# Side-chain changes in a minibinder against phenylalanine–tRNA ligase

The starting design is a helical, 70-residue minibinder modelled against a bilaterian phenylalanine–tRNA ligase, possibly a single domain of the enzyme. All structures and outcomes here are computational predictions, not experimental measurements.

Target sequence: MKRTTKEKDKPLSKYPAVINDISFWLPSENYTENDFYDLVRTIGGDLVEKVDLIDKFEHPKTHKTSHCYRITYRHMERTLSQSEVRRVHQAVQEAAVRLLAVEGRF

Starting binder: SEEEKALEDRVDEFLFGKKGFLPAEVRQMSFEEALPRVLKHMPDISEEEKGYVEAYFEKLYDLIMAQRPQ

The two are predicted to dock like this:
């Protein structure tokens, strides 16, 4: 069902969310959370409702640090399929490695 | 000691190496679920070394659980 009313605020969509987490080790230098948020927004566009940092860990000996983010995928006009979300999520994973030098299991 | 450091490095590599876990994944396991996996990866160590490995892993596990953001 498509909404016909123009909105000044962005209400939450009535279509289901698809939740995907991404965890990785940070590079030793030059990483910021905002770089990751910007990357996800750039790749996911209107499919990304929000991105939350849900976990951190710093290894006590090496200071190697990991983050886990939860990406909420949701479209304003339709239900997303698992396959299209998987393609976008994989693109986010690949871009994070290439552009931000993170280390994940993907 | 160098032997103890080598054991710690093996635990670190199993848990957080290229084929290991991210800390967020370890948080989904209880200590009782995770410890046997560590020990199974190291079947060649003596009973004394197992004691050391368990103590080291417990310290790591406690740190992982303590660093959870709110």
């Amino acid at each position: 069902m498509k909404r016909t009313t123009k909105e000044k605020d962005k209400p939450l969509s009535k279509y289901p969310a698809v939740i995907n987490d991404i965890s990785f080790w940070l590079p030793s230098e030059n990483y910021t959370e905002n770089d990751f948020y910007d990357l996800v927004r750039t790749i996911g566009g209107d499919l990304v409702e929000k991105v939350d940092l849900i976990d951190k860990f710093e290894h006590p000996k090496t200071h190697k640090t990991s983050h886990c983010y939860r990406i909420t995928y949701r479209h304003m006009e339709r239900t997303l399929s698992q396959s299209e979300v998987r393609r976008v999520h994989q693109a986010v994973q690949e871009a994070a490695v290439r552009l931000l030098a993170v280390e994940g299991r993907f | 000691s160098e032997e103890e450091k080598a054991l710690e490095d093996r635990v670190d590599e199993f848990l957080f190496g290229k084929k290991g876990f991210l800390p967020a994944e370890v948080r989904q396991m209880s200590f009782e679920e995770a410890l046997p996996r560590v020990l199974k990866h190291m079947p060649d160590i003596s009973e004394e070394e197992k004691g050391y490995v368990e103590a080291y892993f417990e310290k790591l596990y406690d740190l992982i659980m303590a660093q959870r953001p709110q």

The binder lies across several target strands and their adjoining loops. From helix 1, F16 rests against target W25, F57 and H59, while E8 and D12 pair with target K61. Binder L22, in the following loop, and P23 and A24, in helix 2, cover the strands, and binder E25 and R27 form salt bridges with target R105 and D55, respectively. Helix 4 lines target F57, E58 and P60 through L60, L63, I64 and Q67.

Each variant is compared with the baseline, the best design up to that point.

## D12E

D12E is computed to be unfavorable. The longer acid in helix 1 keeps the salt bridge to target K61 but loses the hydrogen bond to H59. Binder E8 also releases K61, and L22 leaves target F24 and W25. New backbone hydrogen bonds to target R105 apparently do not compensate.

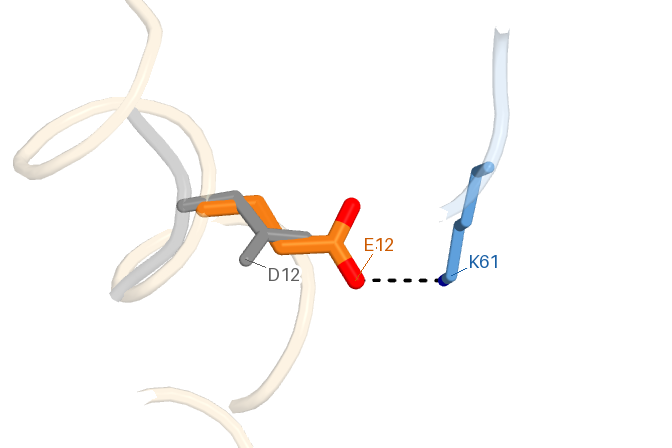
D12E beside target K61, with the old binder superposed on the new pose; the old side chain is gray, the new one orange and target residues blue. The close-ups each come from a single predicted structure, whose polar contacts are dashed; the description keeps to bonds found in a majority of the models.

## L60A

Changing binder L60 to alanine is predicted to be very harmful. This helix 4 leucine rests against target P60, and without it no reliable binding pose emerges. A methyl group is probably too small to maintain the nonpolar packing there.

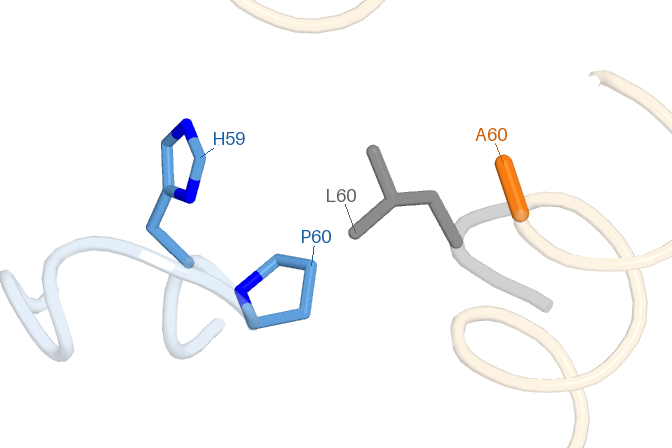
L60A with target H59 and P60.

## R27Y

R27Y is predicted to be helpful and becomes the baseline. In helix 2, an arginine salt-bridged to target D55 gives way to a ring that only grazes D55 and F57. The binder shifts: the backbones of L15 and G17 hydrogen-bond to target R105, and F16 reaches P60, while the E8 salt bridge, the D12 hydrogen bond and the L22 contact with target S23 disappear. The new seating may supply the benefit, although the same gains also accompany D12E.

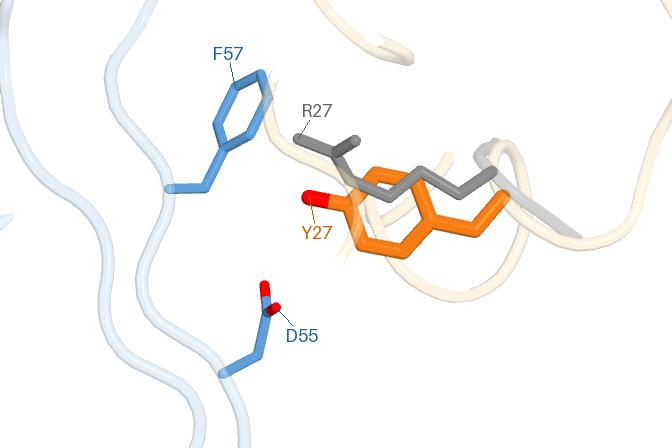
R27Y near target D55 and F57, with the old binder superposed on the new pose.

## F16L/K18E

Together, F16L and K18E are computed to be strongly unfavorable, leaving the binder's placement uncertain. Baseline F16 lies against target W25, F57, H59 and P60, while loop residue K18 skims G104, R105 and F106. The smaller side chain, the reversed charge or both could be responsible.

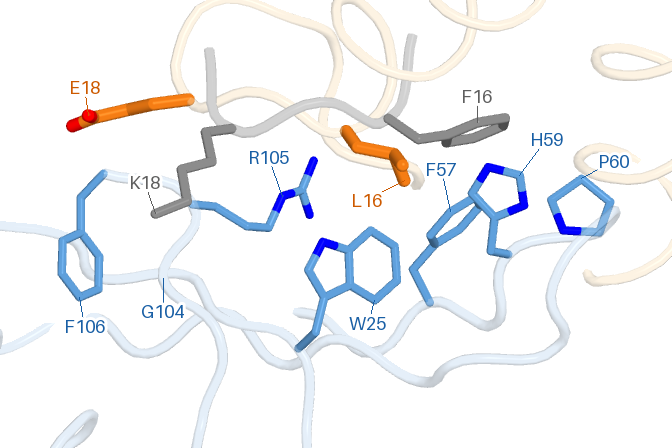
F16L/K18E with target W25, F57, H59, P60 and G104–F106.

## K18D

On its own, K18D is predicted to be very harmful. Aspartate sits more closely against target R105 and F106 than lysine does, but binder L22 leaves R105 for C68, and P23 meets D55. A short acid may rearrange the loop unfavorably, despite the nearby positive charge of R105.

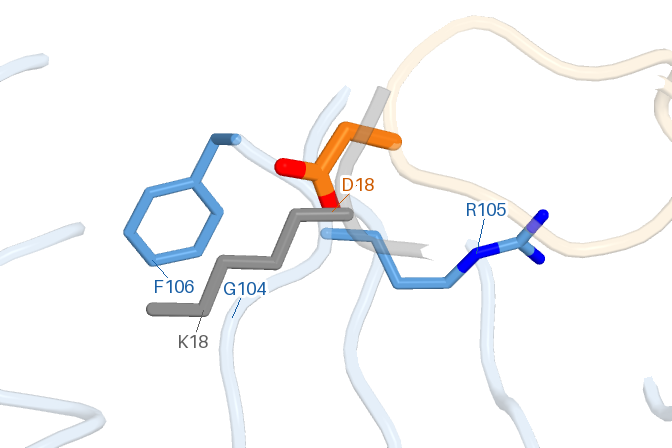
K18D beside target G104, R105 and F106.

## F16W/L22H

The pair F16W/L22H is computed to be highly unfavorable, and no dependable pose is found. It enlarges the ring facing target W25 and F57 and puts a more polar side chain where leucine meets R105. Crowding and lost nonpolar contact are both plausible, and cannot be separated here.

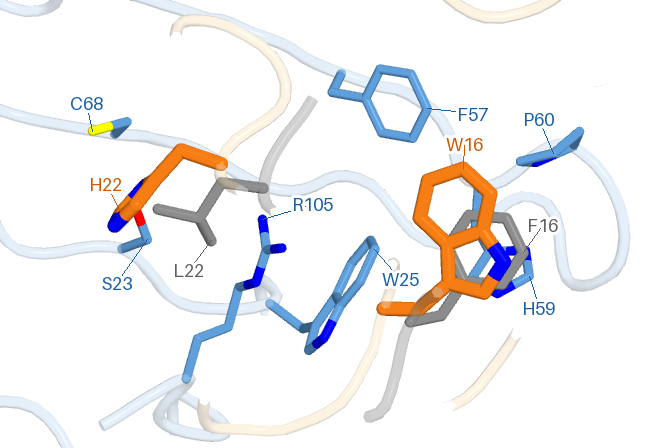
F16W/L22H with target S23, W25, F57, H59, P60, C68 and R105.

## K18P

K18P is predicted to be harmless, but offers no clear gain, so the baseline stays. Lysine's glancing contacts give way to a main-chain hydrogen bond with target F106. The binder's F16 backbone also bonds to target W25, and L22 regains S23. Position 18 thus appears not to need a positive charge.

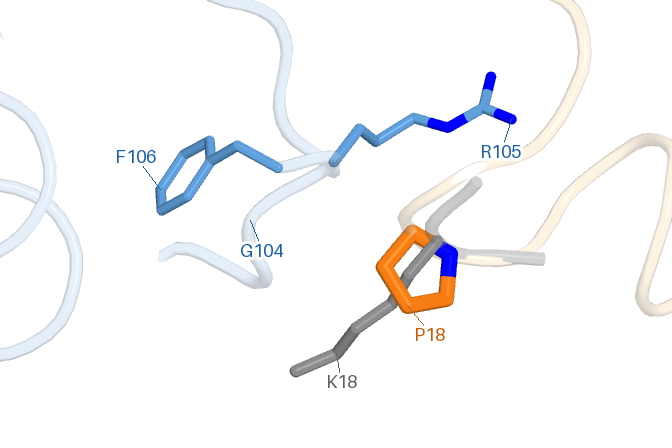
K18P beside target G104, R105 and F106.

## L15E

For L15E, the computed effect is strongly unfavorable. In the baseline, this helix 1 residue hydrogen-bonds to target R105 through its backbone; the variant has no trustworthy pose. Glutamate could make the same bond, so leucine may matter for the binder's own packing.

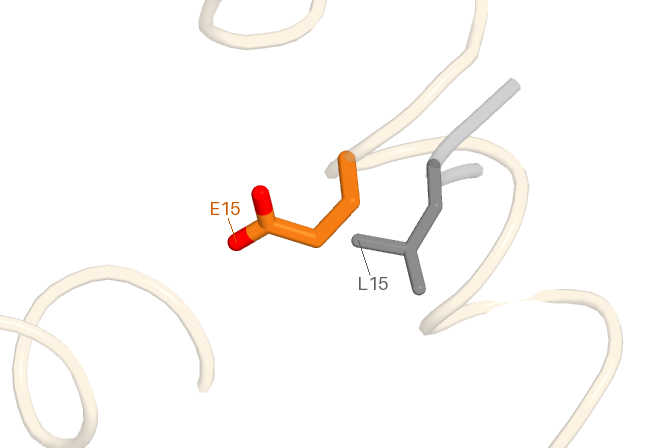
L15E, with no target residue close enough to be drawn.

## L22W/Q67F

L22W/Q67F is predicted to do great harm, with no credible pose remaining. Binder L22 normally contacts target R105, while Q67 in helix 4 lies along F57 and E58 and hydrogen-bonds to the E58 backbone. Phenylalanine cannot make that side-chain bond, and tryptophan may crowd the loop, but neither change is isolated.

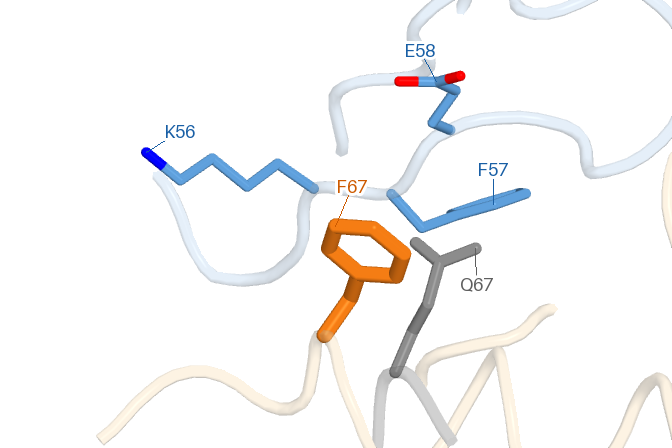
Q67F with target K56, F57 and E58.

## P69Y

P69Y, near the binder's C-terminus, is computed to be very unfavorable. Although P69 touches target I54 and D55 in the starting design, neither it nor tyrosine holds a persistent contact at this stage. The contacts do not explain the result.

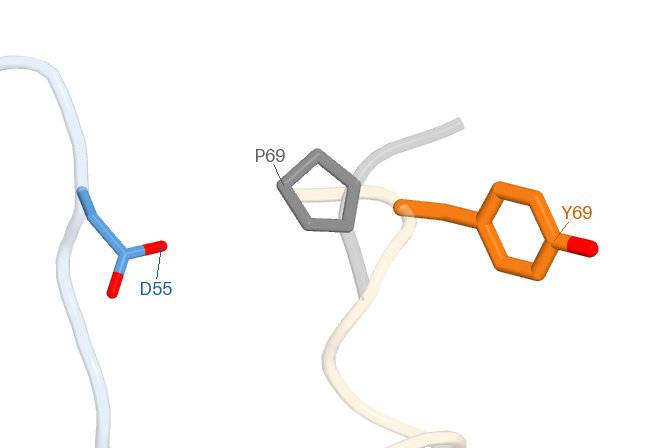
P69Y near target D55.

## F21L

F21L is computed to be favorable and is carried forward. This loop position loses its backbone hydrogen bond to target R105 and now only brushes it. Meanwhile, the binder's F16 backbone bonds to target W25, the K18 backbone bonds to that of F106, and L22 returns to S23. A smaller side chain may let the loop settle, though K18P makes similar contacts without a net gain.

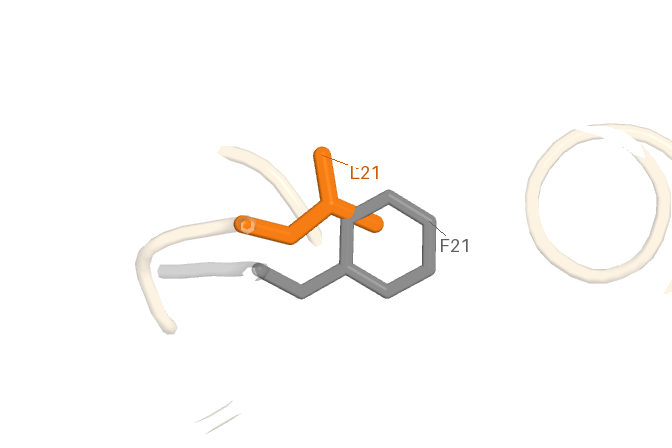
F21L, with no target residue near enough to be shown.

## R10Q

R10Q is predicted to be neutral and is not retained. Neither side chain at this helix 1 position consistently touches the target, which fits the small consequence of removing the charge.

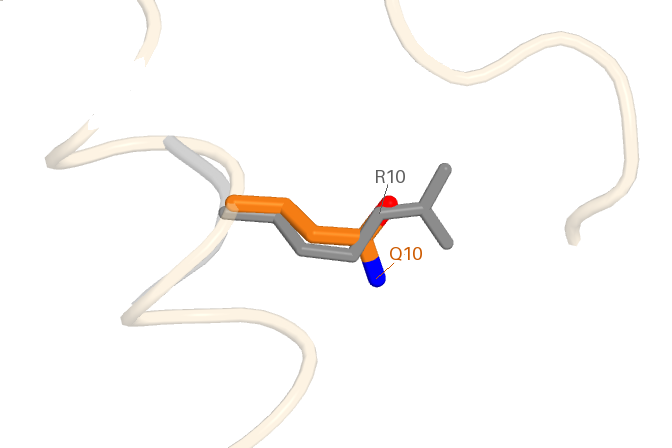
R10Q, with no target residue within drawing distance.

## A24V/Q28A

The combination A24V/Q28A, both in helix 2, is predicted to be helpful and forms the new baseline. Where alanine just reaches target D55, the branched valine sits against both D55 and C68. Position 28 has no lasting target contact before or after. Better filling by valine is a reasonable inference, but the gain belongs to the pair.

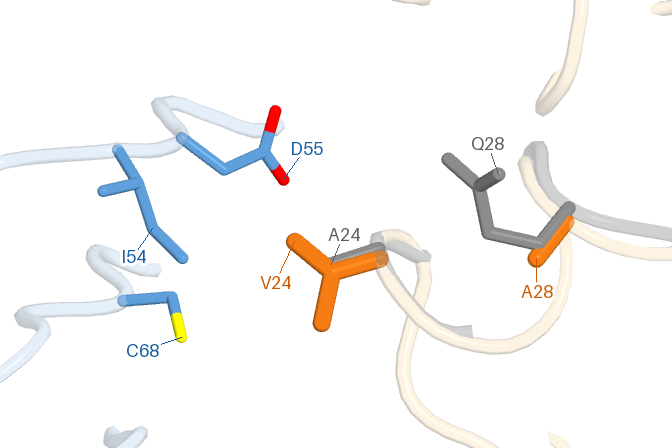
A24V/Q28A with target I54, D55 and C68.

## K19Q

The computed effect of K19Q is negligible, and lysine stays. The binder's loop lysine lies against target F106, whereas glutamine makes no regular contact, suggesting that this interaction is dispensable.

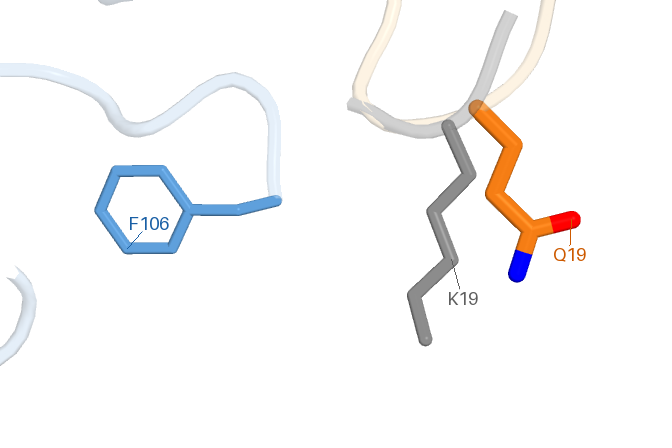
K19Q near target F106.

## I64V

Shortening binder I64 to valine is predicted to be harmless, without improving on the baseline. Both branched side chains reach target F57 from helix 4, so isoleucine's extra carbon seems unnecessary.

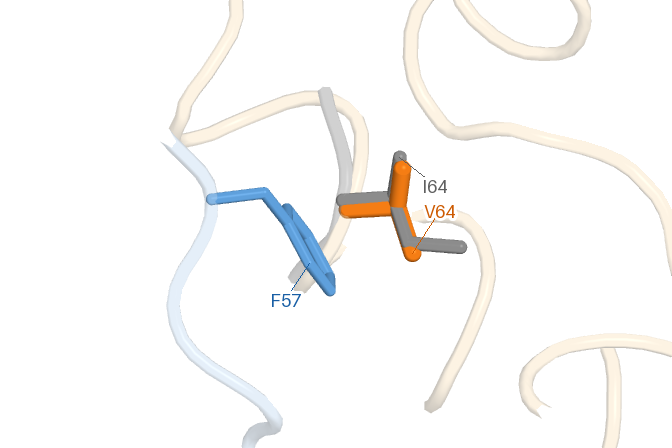
I64V beside target F57.

## D12W/L15I

D12W/L15I is computed to be strongly unfavorable. Tryptophan spreads over target H59, P60 and K61 but gives up the salt bridge to K61, and binder Y56 loses its hydrogen bond to that lysine. Position 15 keeps its backbone bond to target R105. Depriving K61 of polar partners may be costly, though L15I could also contribute.

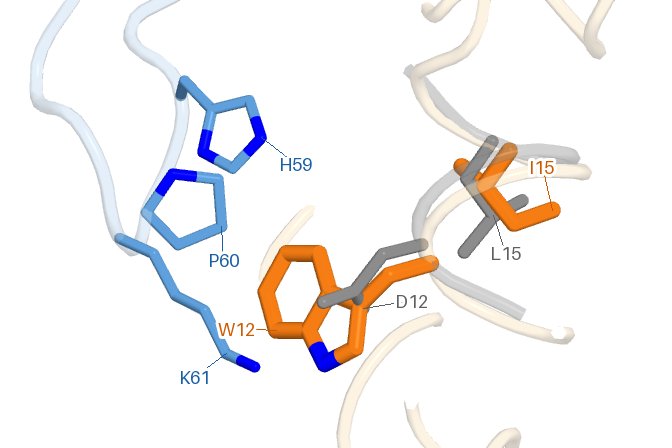
D12W/L15I with target H59, P60 and K61.

## L15I/F16W

L15I/F16W is predicted to be harmful. Both helix 1 positions keep their backbone hydrogen bonds, and tryptophan meets the same target residues as phenylalanine: W25, F57, H59 and P60. These contacts leave the decline unexplained, and either change could cause it.

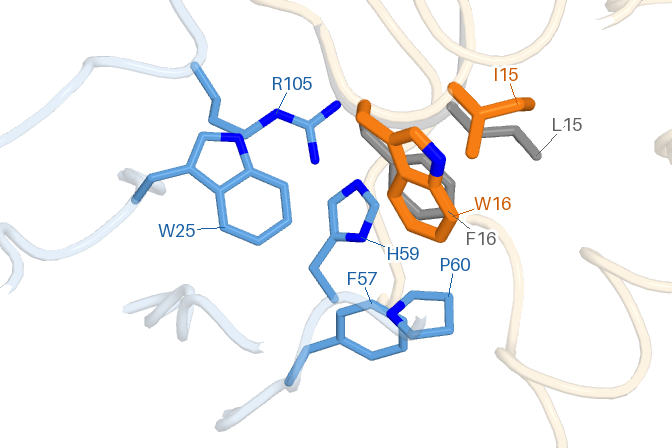
L15I/F16W with target W25, F57, H59, P60 and R105.

## F16L/L63A

The computed outcome of F16L/L63A is very unfavorable. Leucine at 16 retains target F57, H59 and P60 but loses both the packing and the backbone bond with W25. Binder K18 loses its bond to target F106, and V24 leaves C68. Position 63 only skims target P60 either way, which points toward the missing ring, although L63 could also support the binder's fold.

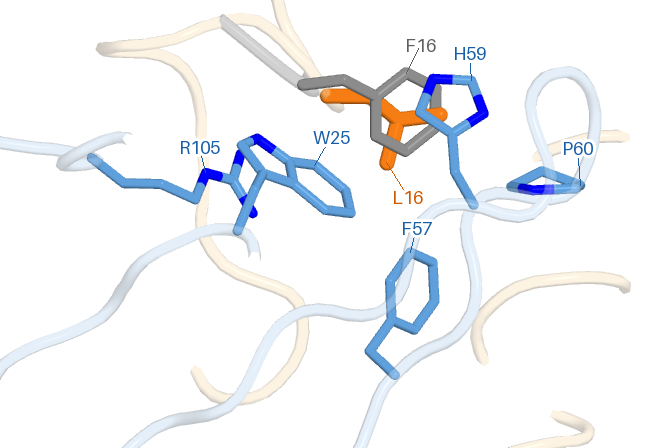
F16L with target W25, F57, H59, P60 and R105.

## The final design

The best design carries F21L, A24V, R27Y and Q28A. It is predicted to be far more favorable than the start, with a confidently modelled interface in which Y27 rests against target D55 and hydrogen-bonds to it.

Final binder: SEEEKALEDRVDEFLFGKKGLLPVEVYAMSFEEALPRVLKHMPDISEEEKGYVEAYFEKLYDLIMAQRPQ

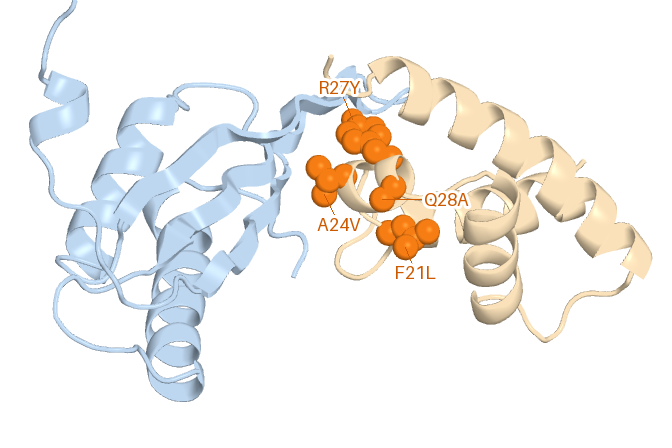
The final complex, with the target pale blue, the binder pale orange and side chains that differ from the start shown as orange spheres.

## What the target asks of a binder

The predictions favor nonpolar coverage of target W25, F57, H59 and P60, centered on phenylalanine at binder position 16. Every variant replacing F16 fares worse, though each includes a second change. Leucine is favored over alanine at 60, and either isoleucine or valine serves at 64. Binder L22, P23 and V24 extend the coverage across the strands, with tyrosine preferred to arginine at 27.

Around this patch, the models favor polar partners: binder D12 and Y56 for target K61, and Q67 for the E58 backbone. The main chain at binder positions 15–18 bonds to target W25, R105 and F106, with leucine favored at 15 and 21. Position 10 tolerates glutamine, as does 19, and 18 accepts proline.

The predictions argue against glutamate at 12 or 15, aspartate at 18 and tyrosine at 69. Aromatic replacements at 12, 22 and 67 also fare poorly, although only paired variants test them. Added contact alone is no guide to predicted binding, since both K18D and D12W/L15I bring a side chain against more of the target and still fall far behind.